User: Which surface of the target, a putative DOPA-dioxygenase family protein from Vibrio, does this 76-residue minibinder cover?

Target: MFHAHVYFALNNVQGAKDFHAQIRRERSDVTAIFPLVERLVGPHKMPMFELHFEDNSKGIIEWLDENRGKMPVLIHPVSHEHLLDHTERAIWLGQELGIFEETLS

Starting binder: SSRVIKEAASILKSGDKVALDELFEEAFLDLKKVLGGMSRKQIASILKSYGVSPERQDIFIRKFEAWVEFYNKYLQ

Reply: It covers a patch of strands, neighboring loops and part of a helix. Binder helix 4 lies across target F34 and P35 and reaches H44 and E50, while binder helix 2 meets target R24. Every structure and effect here is predicted, with no input from binding measurements.

User: On binder helix 4, A66 grazes target F34 and H52. Binder Y74 rests against target V41, H44 and M48, hydrogen-bonds to H44 and E50, and bonds through its backbone to R39. What is the expected effect of A66->T with Y74->D?

Reply: They are expected to diminish binding. No reliable bound arrangement emerges. Aspartate probably cannot fill the tyrosine's space and may repel target E50, though either change could contribute.

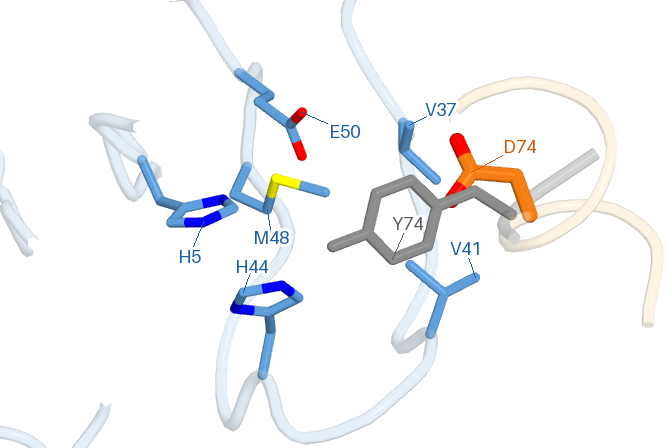
Y74->D laid onto the earlier pose near target V41, H44, M48 and E50, with the old side chain gray, the new orange and target residues blue. Throughout, dashed lines are the polar contacts of just the one model drawn; some don't hold up in repeat predictions, and the text doesn't count them.

User: Binder E25 forms a salt bridge with target R24 and touches P35. In which direction does E25->R push binding?

Reply: Nowhere much in the prediction, so the baseline stays. The arginine puts a like charge near target R24, which loses contact with binder V18 and D21. Binder F70 gains contact with target V37, perhaps compensating.

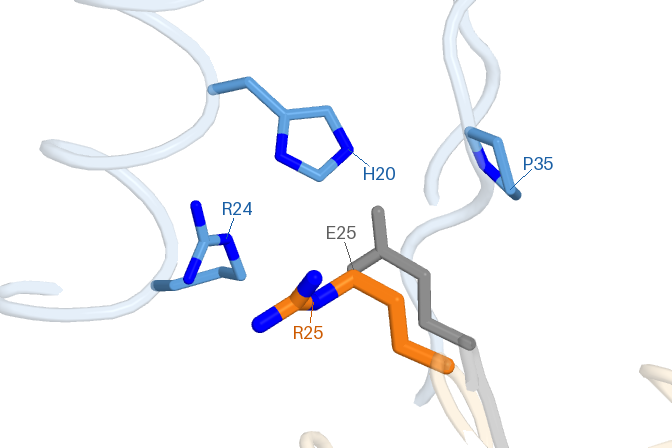
E25->R beside target H20, R24 and P35.

User: Binder D21 leans on target R24, and binder Y74 bonds to target H44 and E50. Good or bad for binding: D21->E with Y74->R?

Reply: Very bad, as modelled, with no dependable placement on the target. Arginine could in principle pair with target E50, but probably replaces the ring's fit poorly. Its effect is not separated from that of D21->E.

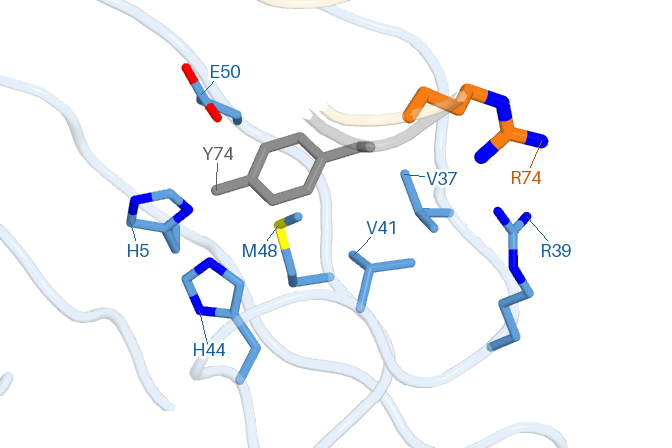
Y74->R among target R39, V41, H44, M48 and E50.

User: Binder V68, on helix 4, has no lasting target contact. Would V68->T be a gain or a loss?

Reply: A predicted gain, and this mutant becomes the baseline. Threonine is similar in size and more polar, but it also stays off the target, so the contacts do not explain the benefit.

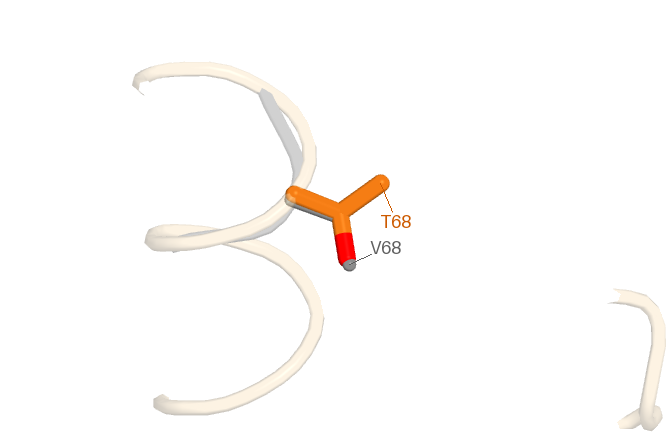
V68->T, with no target residue close enough to draw.

User: Binder D21 and E25 now both form salt bridges with target R24, and E25 touches target P35. Would D21->E with E25->D make a poorer binder?

Reply: Yes, a poorer one is predicted. Binder E21 touches target R24 without a salt bridge, while binder D25 keeps its bridge but loses target P35. The charges are unchanged, which suggests that side-chain reach matters.

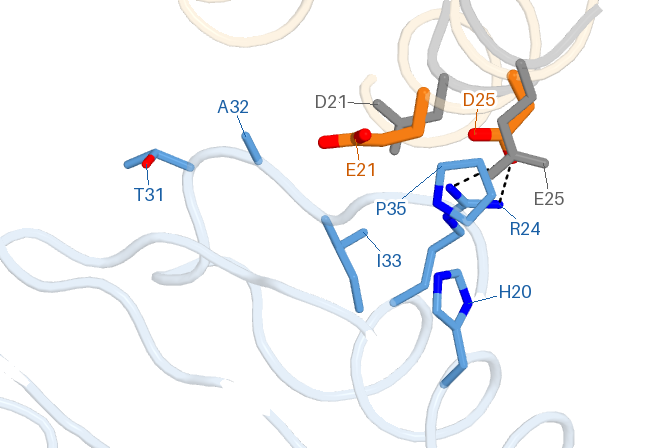
D21->E and E25->D near target H20, R24, I33 and P35.

User: Binder A27, on helix 2, makes no regular contact with the target. Where does A27->S belong: stronger binder, weaker binder or no change?

Reply: Much weaker binder, by prediction, with no settled docking position. Serine favors helices less than alanine and might disturb the binder's fold, but no contact accounts for the result.

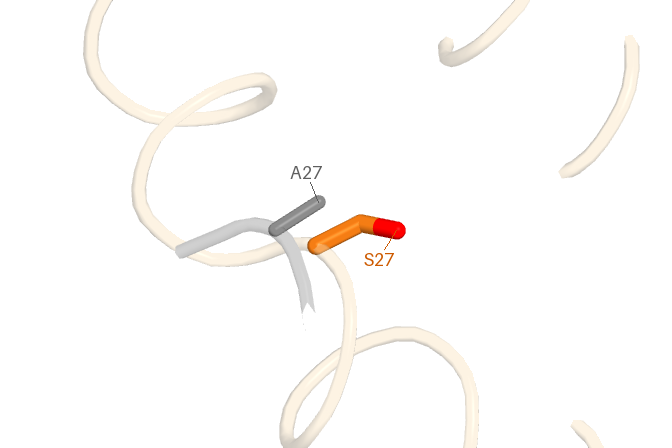
A27->S, with no target residue within drawing range.

User: Near the binder's end, K73 brushes target H3 and L75 brushes target R39. What should I expect from K73->H with L75->S?

Reply: They are expected to diminish binding greatly, and the complex becomes uncertain. Such faint contacts hardly explain that; the changes may instead destabilize the end of helix 4.

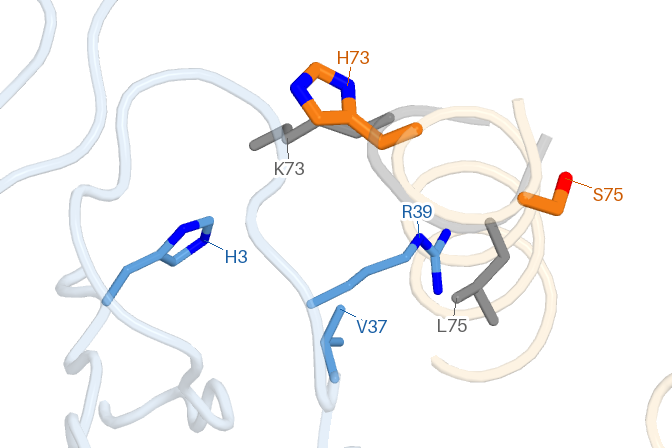
K73->H and L75->S near target H3, V37 and R39.

User: Binder K73 only skims target H3, whereas Y74 nestles against target V41, H44 and M48. Which way do K73->Y and Y74->L push binding?

Reply: Downward, in the prediction. Binder Y73 contacts target V41 and G42 and hydrogen-bonds to their backbones. Binder L74 touches target V37 and keeps the backbone bond to R39, but loses the bonds to H44 and E50. Binder F70 trades target E50 for P35. The new tyrosine apparently cannot make up for the old one.

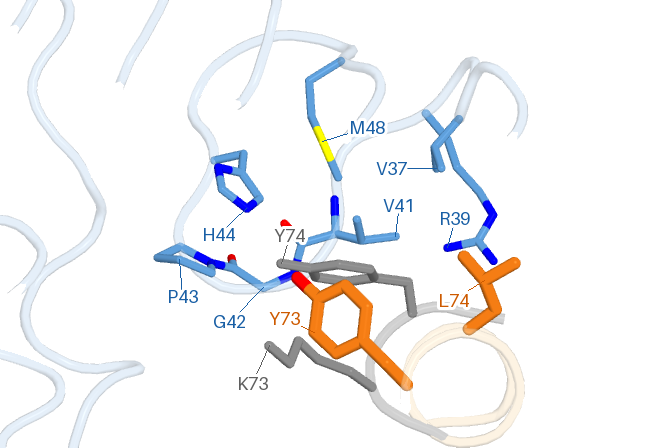
K73->Y and Y74->L near target V37, R39, V41, G42 and H44.

User: Binder A66 lightly touches target A32, F34 and H52, and binder W67 lies against target F34 and P35. Is A66->L with W67->F good or bad?

Reply: Very bad for predicted binding, and no trustworthy complex results. Leucine may crowd the strands while the smaller ring covers less surface, but their effects are not separated here.

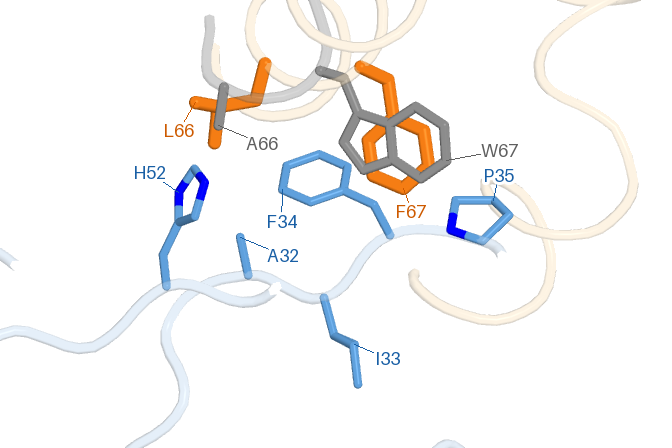
A66->L and W67->F facing target A32, F34, P35 and H52.

User: Binder D21 pairs with target R24, and Y74 hydrogen-bonds to target H44 and E50. Would D21->Y with Y74->K be a gain or a loss?

Reply: A large computed loss. Binder Y21 contacts target H20, R24 and I33, but binder K74 merely grazes target R39. Binder E25 loses its salt bridge, and F70 shifts from target E50 to P35. Losing both the tyrosine's network and the charge pairing probably outweighs the added packing.

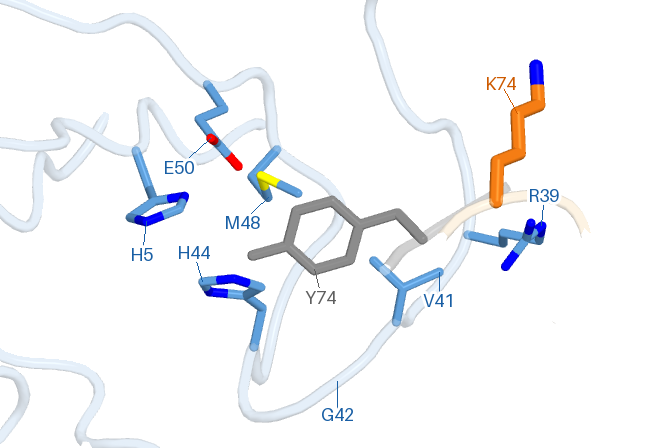
Y74->K near target R39, V41, H44, M48 and E50.

User: Binder E26, on helix 2, has no persistent target partner. Would E26->D make the binder poorer?

Reply: Yes, far poorer, as modelled. Aspartate has no partner either, so the contacts offer no explanation. Its lower preference for helices is one possible cause.

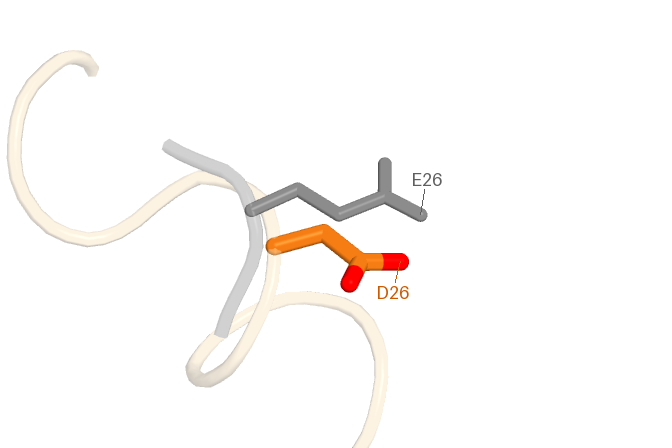
E26->D, with no target residue near enough to show.

User: Binder L31 and K33, also on helix 2, lack stable target contacts. Which bin fits L31->F with K33->R: stronger, weaker or no change?

Reply: Stronger, by prediction, and both join the baseline. Neither new residue engages the target consistently. Better support within the binder is conceivable, but neither change can be credited alone.

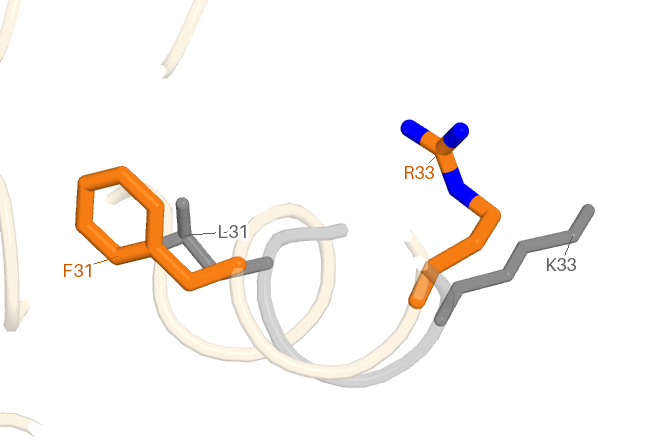
L31->F and K33->R, with no target residue in drawing range.

User: Binder K32 has no regular target contact, while K63, on helix 4, hydrogen-bonds to the backbone of target T31. What is the expected effect of K32->L with K63->M?

Reply: They are expected to enhance binding, and both are carried forward. Binder M63 settles against target A32, and binder K17 moves its hydrogen bond from the backbone of target S28 to that of V30. Flexible, nonpolar methionine may suit this strand, although binder L32, still off the interface, could also contribute.

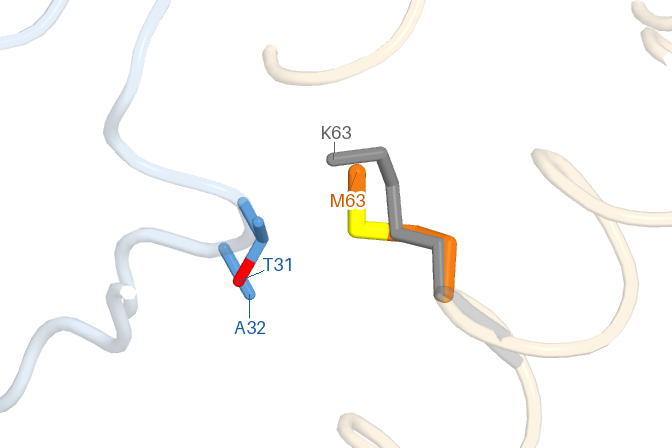
K63->M beside target T31 and A32.

User: Binder E25 pairs with target R24 and touches P35; binder F70 covers target F34, P35 and E50. In which direction do E25->M and F70->E push binding?

Reply: Sharply downward, as computed. The binder sits differently, and neither new residue holds a target contact. Likely causes are the lost salt bridge, the lost ring and an acid introduced where target E50 would repel it.

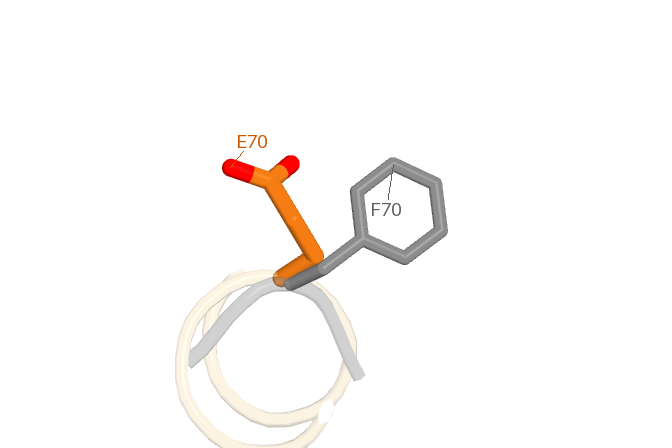
F70->E with the old binder laid onto the new pose and no target residue close enough to draw.

User: Binder F31 stays off the interface, and W67 rests on target F34 and P35. Good or bad: F31->L with W67->H?

Reply: Very bad, in the prediction. Binder H67 keeps target F34 but loses P35. Binder A66 gains target F34, while binder M63 loses target A32. The smaller, more polar ring probably covers this patch poorly, and the return to L31, still without target contact, may add to the cost.

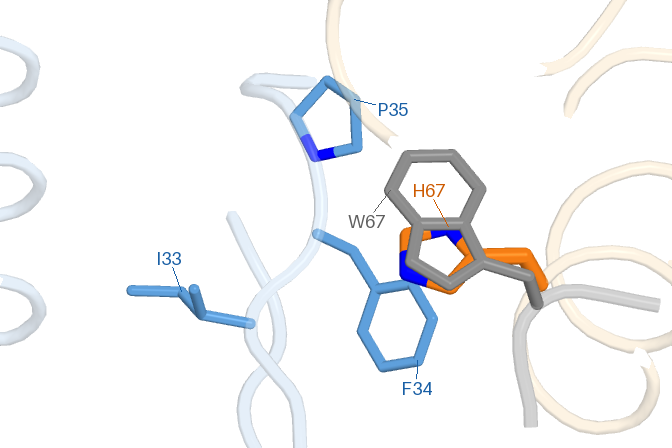
W67->H beside target I33, F34 and P35.

User: With binder W67 spanning target F34 and P35, would W67->F alone be a gain or a loss?

Reply: A predicted loss. Binder F67 retains only target F34; again binder A66 picks up target F34 and binder M63 leaves target A32. This isolated change suggests that an aromatic ring is not enough, and that tryptophan's breadth matters.

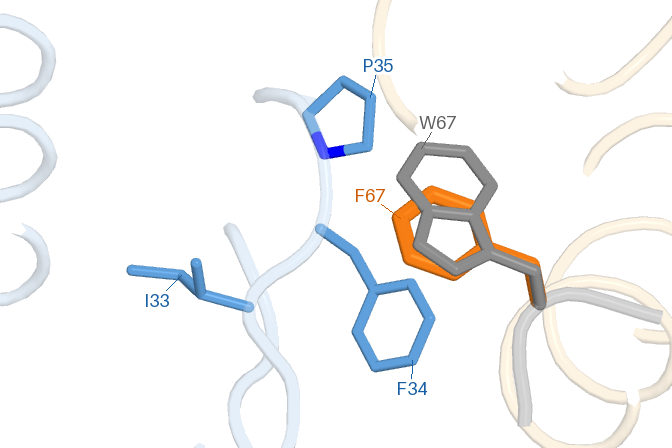
W67->F beside target I33, F34 and P35.

User: Binder D21 contacts target R24, and binder M63 contacts target A32. Would D21->N with M63->I give a poorer binder?

Reply: Yes, a much poorer one is expected. Binder N21 only skims target R24, T31, A32 and I33, and binder I63 scarcely reaches target T31. Removing the charge may loosen the hold on R24, and branched isoleucine may lack methionine's reach.

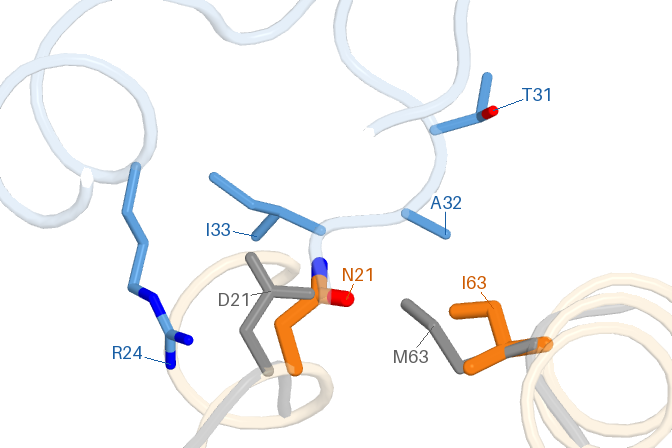
D21->N and M63->I near target R24, T31, A32 and I33.

User: Binder E25 bridges to target R24 and touches P35, while binder W67 covers target F34 and P35. Is E25->Q with W67->V stronger, weaker or unchanged?

Reply: Far weaker, by prediction, with no convincing bound position. Glutamine cannot form a salt bridge, and valine is probably too small to replace tryptophan, consistent with the other replacements at binder position 67.

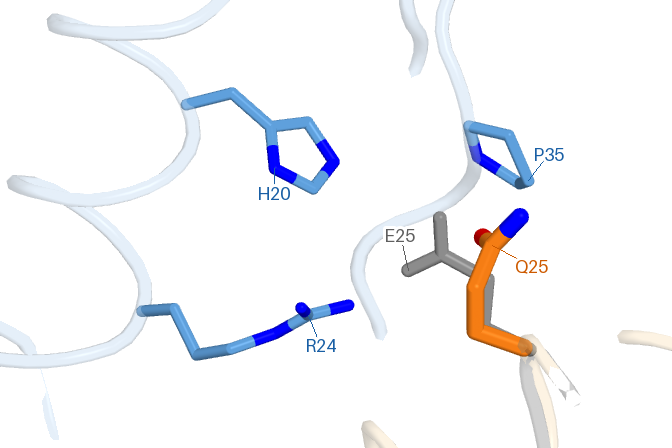
E25->Q laid onto the earlier pose near target H20, R24 and P35.

User: Which design comes out best overall?

Reply: The one carrying V68->T, L31->F, K33->R, K32->L and K63->M. It is predicted to bind far better than the start, with a confidently modelled interface.

Its sequence: SSRVIKEAASILKSGDKVALDELFEEAFLDFLRVLGGMSRKQIASILKSYGVSPERQDIFIRMFEAWTEFYNKYLQ

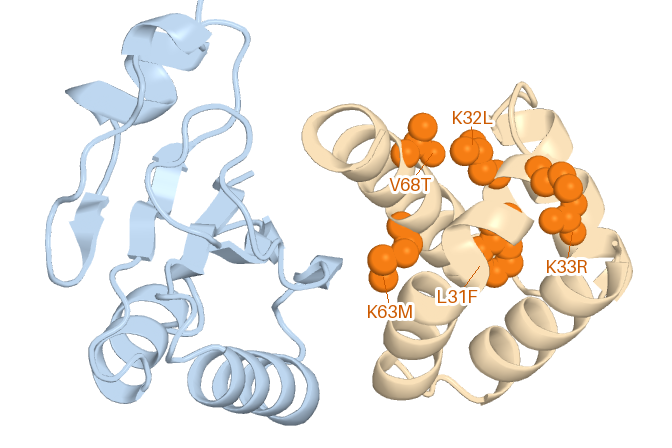
The whole final complex, with the target pale blue, the binder pale orange and side chains that differ from the start as orange spheres.

User: What does this target want from a binder?

Reply: The predictions favor an aromatic face on binder helix 4: broad W67 over target F34 and P35, F70 beside it, and Y74 combining ring packing with hydrogen bonds to target H44 and E50. Of these, only W67 is changed in isolation. Binder M63, introduced together with L32, adds nonpolar contact with target A32.

On binder helix 2, they favor D21 and E25 around target R24, flanked by binder V18 and E22, with K17 bonding to the target's V30 backbone. The E25 salt bridge appears negotiable, since arginine there does about as well.

They argue against shrinking binder W67, and mutants that remove the ring at 70 or 74 all fare worse. Positions off the interface also need care: the favored design includes T68, F31, L32 and R33, whereas the seemingly mild A27->S and E26->D each carry a large predicted cost.